Interviewer: The target is a neutrophil gelatinase-associated lipocalin-like protein from Laurasiatheria.

Target sequence: MEFQGKWYILGLAGKEIHKEKHSQLKMYTMTYELNEDNSYNVTFVLPWIQRCDHWITTFIPSFQPGQFNLGNIERYPGIQSYTVQVVATDYNQVAMIFFKKAYKNQEFFMVTLYGRTKELTQELKENFISFAKSLGLTDDHIIFPIPNDECIYK

Starting minibinder sequence: ETLKEFFKEVDEVLKEMKKVKKKLKKLLPDFKPPKMPEFIKENGKPSYVISYDEDDNEIKEDLSEDEYKKMFKKFKQNLEEFEILLSMFQ

The predicted pose of the binder on its target:
Amino acid sequence: MEFQGKWYILGLAGKEIHKEKHSQLKMYTMTYELNEDNSYNVTFVLPWIQRCDHWITTFIPSFQPGQFNLGNIERYPGIQSYTVQVVATDYNQVAMIFFKKAYKNQEFFMVTLYGRTKELTQELKENFISFAKSLGLTDDHIIFPIPNDECIYK
Amino acid sequence: ETLKEFFKEVDEVLKEMKKVKKKLKKLLPDFKPPKMPEFIKENGKPSYVISYDEDDNEIKEDLSEDEYKKMFKKFKQNLEEFEILLSMFQ
């Protein structure tokens, strides 16, 4: 319930992220809406040239607290599993989320830093970098999307 | 020439966006990728951009050279966004 609502993506980290390729990424949002069965409908909102694009997926709770599986996984060719783990959150300011997938017999992960506002403090930035590096990532795998006013839902 | 290099980059980015959108359409249920814009040149110079609204109605904009290049920069940023989204599911 307290996790519901809009989160801005303040930081992204993963081995498939390359700072030199993704340095101009604009900040986007993810909105969590709790269903009666305790799953979440998750809406991604992305800017486009003349409009805001969005799409919706579902995160299905697993046995572990704060862990979810991607719904309708059979529609994603090659994905064998996809888990979402809330690593840490205070619910009203920040959250750190760990995504792990098994794709064609290889495991990949991504870490995101969520914020209730667009503000990225130096402390949050340093904490996120430290966590990403503890997972074996380097500075080149870590980006901080650029704040923007497009496609912002309240 | 500088304009030739710019349009070469436009063609490359459009080609890459087509590839990424095609992959995303297969991977994401209910994803409705936006229709590709067209960056029109006339006599080797930037002229106008054709884009599409949510109902696929054509939007044609006469742009200054600076506005045209700004629109292309925005399109490149959209490619980065789609590449991140693709990496989440492939």

Designer: All structures and binding effects here are computed predictions, not measurements.

Interviewer: The first mutant changes binder Leu27 to Phe, Pro34 to Val and Leu85 to Ile. Leu27 grazes the target, loop residue Pro34 rests on target Trp48 and Asp53, and Leu85, in helix 2, meets target Trp55. Does it gain affinity?

Designer: No, predicted affinity falls, so the starting design remains the parent. No reliable bound structure emerges. Losing proline may loosen the loop, but the substitutions cannot be judged separately.

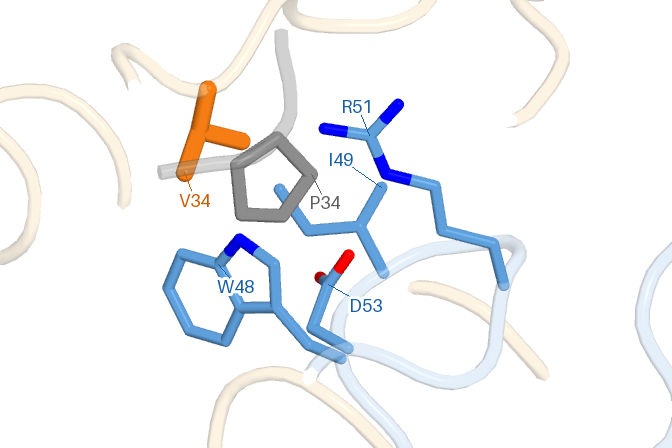
Binder Pro34 to Val, with the old side chain gray, the new one orange, and target Trp48, Ile49, Arg51 and Asp53 blue. The close-ups each come from a single predicted structure, whose polar contacts are dashed; the discussion ignores those that don't recur across predictions.

Interviewer: Binder Asp53, in strand 2, makes a backbone hydrogen bond to target Arg51. Is binding lower or higher after Asp53 to Glu?

Designer: Lower, by prediction, and the pose is uncertain. The charge is conserved, so the extra length may be the difficulty.

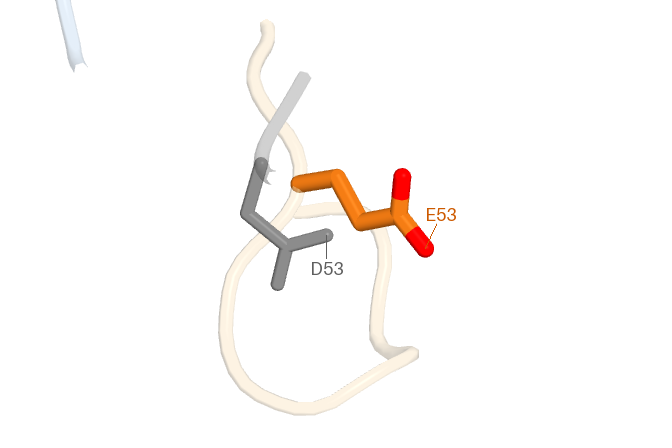
Binder Asp53 to Glu, overlaid on the parent's pose.

Interviewer: Binder loop residue Phe31 lies against target Trp55. Weaker or stronger with Phe31 to Tyr?

Designer: Much stronger in the model, and this becomes the parent. Tyr31 keeps that contact, adds packing against target Asp53 and His54, and hydrogen-bonds to that aspartate. The hydroxyl probably anchors the loop while the ring still covers the tryptophan. Binder Lys21 also gains a salt bridge to target Asp53.

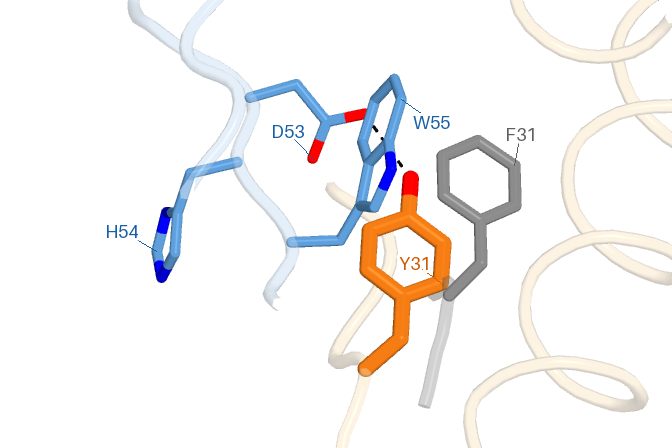
Binder Phe31 to Tyr, with target Asp53, His54 and Trp55.

Interviewer: Next come binder Pro29 to Glu, Tyr31 to Asn and Glu61 to Leu. Besides those tyrosine contacts, Pro29 touches target Arg75, and Glu61, in strand 3, hydrogen-bonds to target Gln50. Improvement or regression?

Designer: A large predicted regression, without a dependable pose. Losing both the aromatic ring and the glutamate's hydrogen bond could contribute.

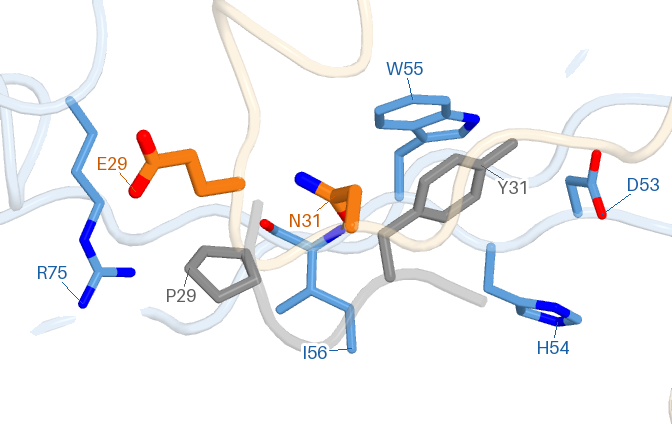
Binder Tyr31 to Asn and Pro29 to Glu, with target Asp53, Trp55 and Arg75.

Interviewer: What is the impact of binder Pro29 to Tyr, Tyr52 to His and Lys74 to Tyr? Pro29 meets target Arg75, while Tyr52 only skims target Ile49 through Arg51, and Lys74 brushes target Lys26 and Glu150.

Designer: Computed binding strength drops sharply. The model cannot place this mutant confidently, and those sparse contacts leave the cause unclear.

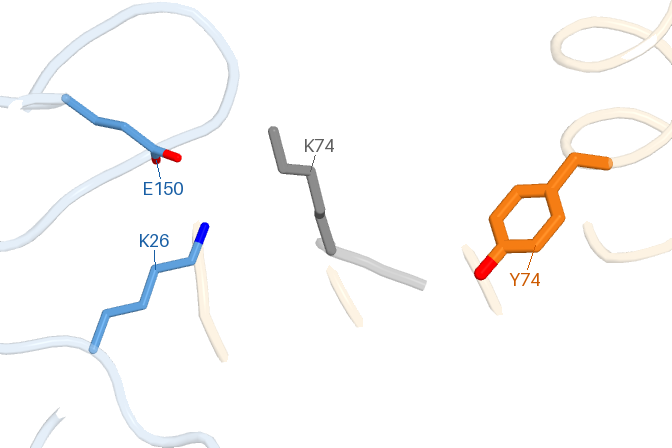
Binder Lys74 to Tyr on the parent's pose, with target Lys26 and Glu150.

Interviewer: Take binder Pro34 to Ile, Lys35 to Ala and Phe82 to Leu. Pro34 contacts target Trp48, Arg51 and Asp53, and Lys35 hardly reaches the target. Phe82, in helix 2, sits against target Leu46, Trp48, Asp53 and Trp55. Does affinity improve?

Designer: No, expected affinity is far lower, with no trustworthy pose. Removing two rings beside target Trp48 plausibly spoils the fit.

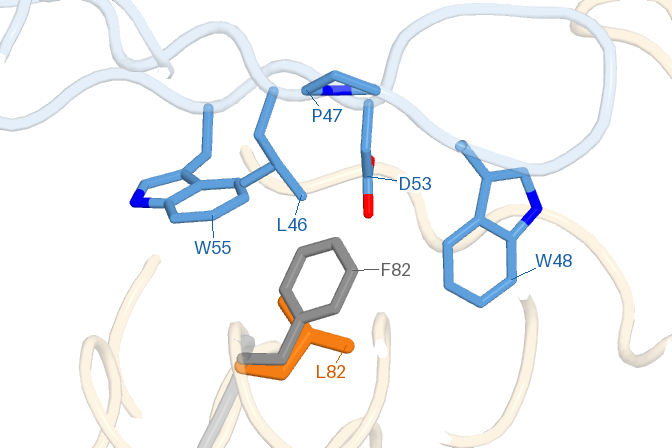
Binder Phe82 to Leu, with target Leu46, Trp48, Asp53 and Trp55.

Interviewer: Binder Glu81, in helix 2, touches target Leu25 and hydrogen-bonds to the backbone of target Lys26. Is binding lower or higher after Glu81 to Val?

Designer: Predicted binding is much higher, and Val81 is carried forward. It nestles against target Leu25, Lys26, Tyr28 and Pro47. This largely nonpolar patch probably suits a compact hydrocarbon better than a carboxylate, which is costly to strip of water.

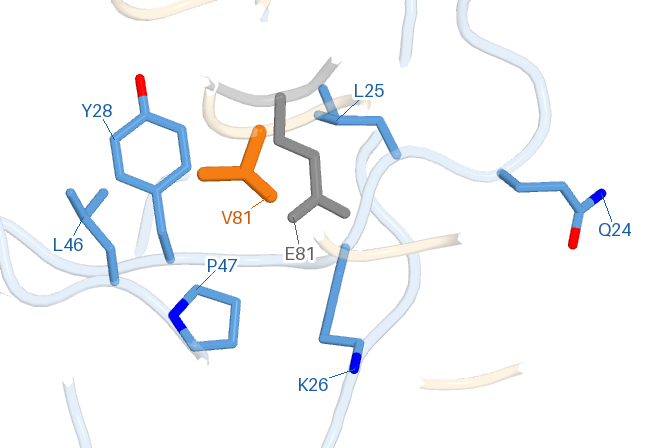
Binder Glu81 to Val, with target Leu25, Lys26, Tyr28 and Pro47.

Interviewer: Neighboring binder Glu80 contacts target His22, Gln24 and Leu25, hydrogen-bonding to the backbone of the latter two. Weaker or stronger with Glu80 to Gln?

Designer: Neither, as modelled, so the parent stays. Glutamine makes the same contacts, suggesting the charge is dispensable.

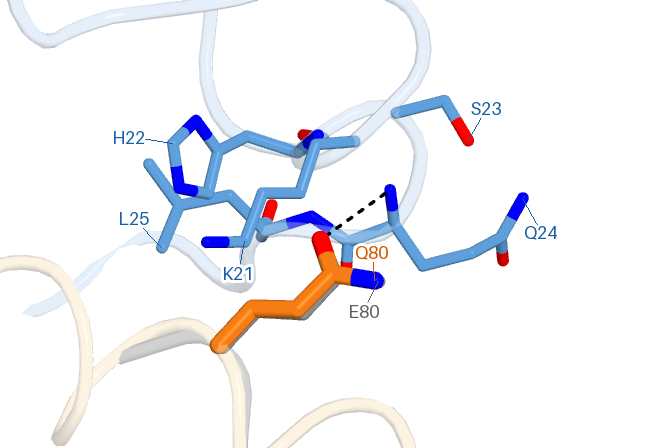
Binder Glu80 to Gln, with target His22, Gln24 and Leu25.

Interviewer: Binder Met71, in helix 2, leans on target Ile49. Is Met71 to Trp an improvement or a regression?

Designer: A large computed regression. Tryptophan still reaches that isoleucine, but binder Lys21 loses target Trp48 and Asp53, and binder Lys35 loses its backbone hydrogen bond to target Trp48. The bulky ring may shift how the binder sits.

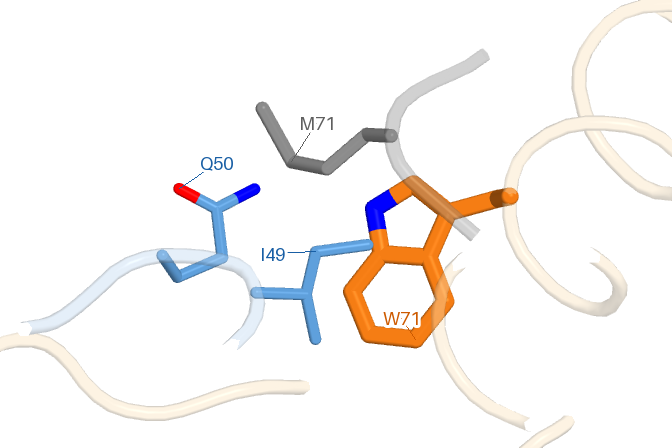
Binder Met71 to Trp, with target Ile49 and Gln50.

Interviewer: Given that backbone bond from the binder's loop, what does Lys35 to Arg do?

Designer: Predicted binding strength is essentially unaffected, and lysine stays. Arginine keeps the bond, which presumably depends little on the side chain.

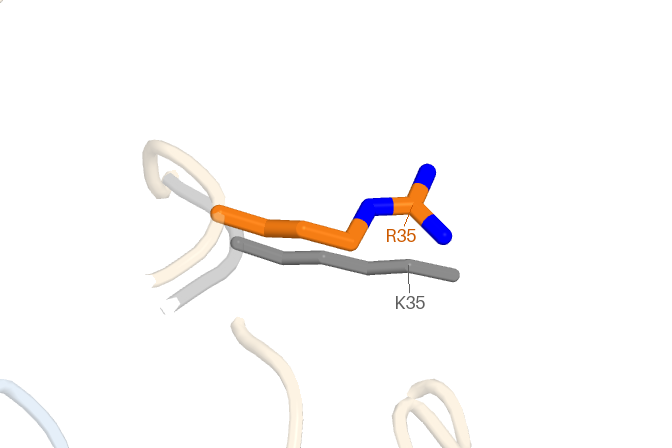
Binder Lys35 to Arg.

Interviewer: Binder Phe75, in helix 2, covers target Trp48 and Ile49. Is Phe75 to Val a gain-of-affinity substitution?

Designer: No, it greatly reduces modelled affinity. Valine touches both residues but probably fills the space poorly. Farther away, binder Pro29 loses target Trp55 and Tyr76, and binder Asp30 loses a salt bridge to target Arg75.

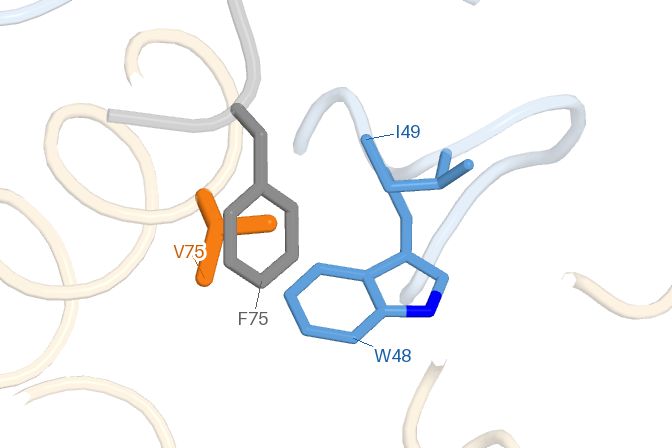
Binder Phe75 to Val, with target Trp48 and Ile49.

Interviewer: Now combine binder Phe75 to Met with Tyr52 to Phe and Asp56 to Met, two strand positions that scarcely reach target Arg51. Is binding lower or higher?

Designer: Lower, in the prediction. Met75 retains target Ile49 but loses target Trp48, while Phe52 stays marginal and Met56 has no stable contact. That fits a preference for a ring at 75, although the other substitutions may contribute.

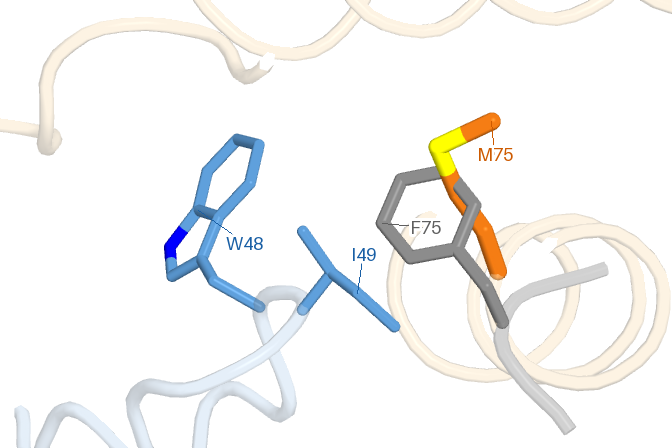
Binder Phe75 to Met, with target Trp48 and Ile49.

Interviewer: Weaker or stronger with binder Tyr31 to Phe, Lys35 to Glu and Met71 to Lys? In the parent, Tyr31 bonds to target Asp53, the Lys35 backbone bonds to target Trp48, and Met71 meets target Ile49.

Designer: Much weaker, by computation. Phe31 keeps only target Trp55, while Glu35 and Lys71 preserve their positions' contacts. The earlier single substitution implicates the missing hydroxyl, though a charge beside the isoleucine may also hurt.

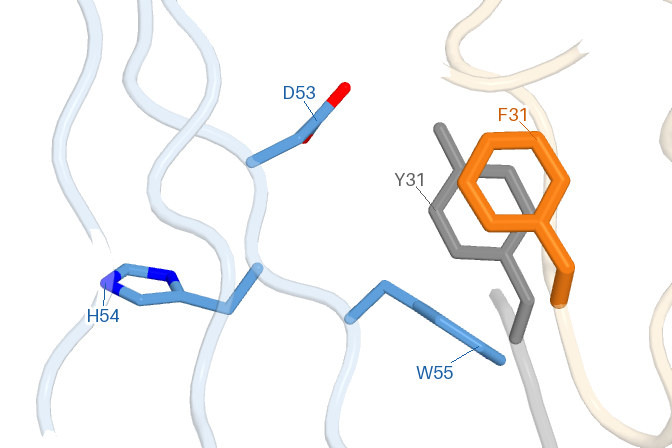
Binder Tyr31 to Phe, with target Asp53, His54 and Trp55.

Interviewer: Consider binder Leu28 to Phe, Asp53 to Ser and Val81 to Ala. Loop residue Leu28 touches target Trp55, binder Asp53 bonds to target Arg51, and Val81 fills its nonpolar patch. Improvement or regression?

Designer: A large predicted regression. Phe28 still meets the tryptophan, but Ser53 has no lasting contact and Ala81 only grazes target Leu25 and Leu46. Alanine looks too small, though it cannot take sole blame.

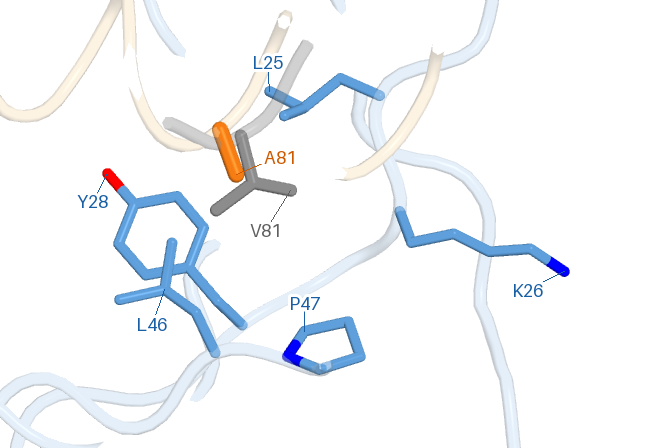
Binder Val81 to Ala, with target Leu25, Lys26, Tyr28, Leu46 and Pro47.

Interviewer: What is the impact of binder Lys21 to Leu, Leu28 to Asn and Phe82 to His? Lys21, in helix 1, touches target Trp48 and pairs with target Asp53. Leu28 meets target Trp55, and Phe82 contacts target Leu46, Trp48 and Asp53.

Designer: Predicted binding strength increases, making this the parent. Leu21 keeps target Trp48 but gives up the salt bridge. His82 hydrogen-bonds to target Asp53 while retaining its other two neighbors. Asn28 stays against target Trp55 and bonds to the backbone of target Ile56. Histidine may replace lysine as the aspartate's partner, but the credit belongs to the set.

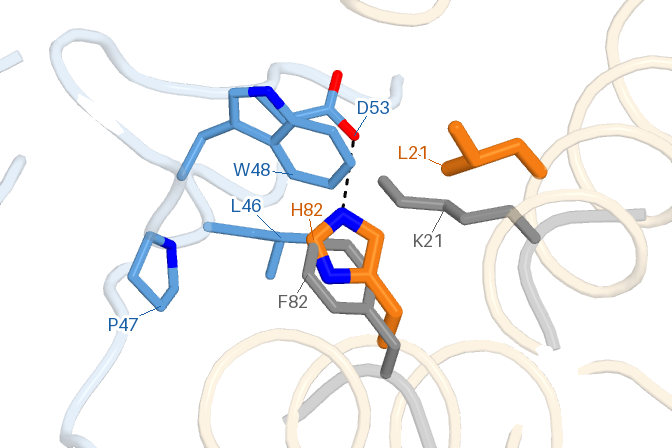
Binder Phe82 to His and Lys21 to Leu, with target Leu46, Pro47, Trp48 and Asp53.

Interviewer: Binder Lys35 still bonds through its backbone to target Trp48. Does Lys35 to Trp gain affinity?

Designer: No, computed affinity is about the same, and the parent stays. The bond persists, again suggesting that the backbone does the work.

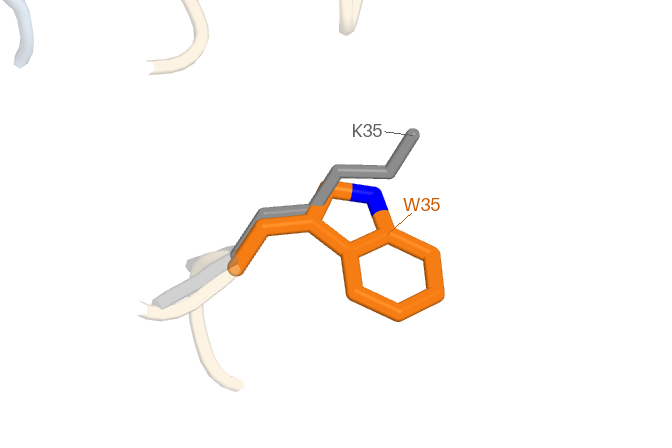
Binder Lys35 to Trp.

Interviewer: Which design is best overall?

Designer: The one carrying Phe31 to Tyr, Glu81 to Val, Lys21 to Leu, Leu28 to Asn and Phe82 to His. It is predicted to bind far better than the start, with a confidently modelled interface.

Its sequence: ETLKEFFKEVDEVLKEMKKVLKKLKKLNPDYKPPKMPEFIKENGKPSYVISYDEDDNEIKEDLSEDEYKKMFKKFKQNLEVHEILLSMFQ

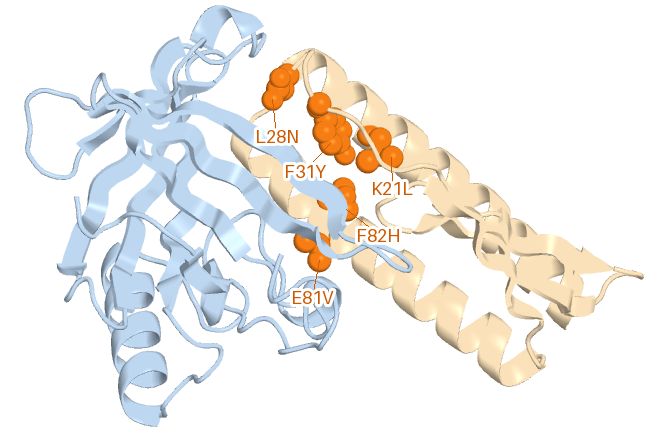
The final complex, with the target pale blue, the binder pale orange and the substituted side chains as orange spheres.

Interviewer: What does this target want from a binder?

Designer: The predictions favor nonpolar packing around target Trp48, Ile49 and Trp55, with hydrogen-bond partners for target Asp53. On the binder, that means tyrosine at 31, a compact hydrophobic valine at 81, phenylalanine at 75 and flexible methionine at 71, with Leu21, Asn28 and His82 favored together. Binder Met88 and Phe89 cover an aromatic patch around target Phe44, though no mutant tests them.

Binder position 35 tolerates arginine or tryptophan, and 80 accepts glutamine. The predictions disfavor tryptophan's bulk at 71, losing the ring at 75, dropping the hydroxyl at 31, and glutamate at 81 or 53. Mutants replacing Pro29 or Pro34 also fare worse, though always alongside other substitutions.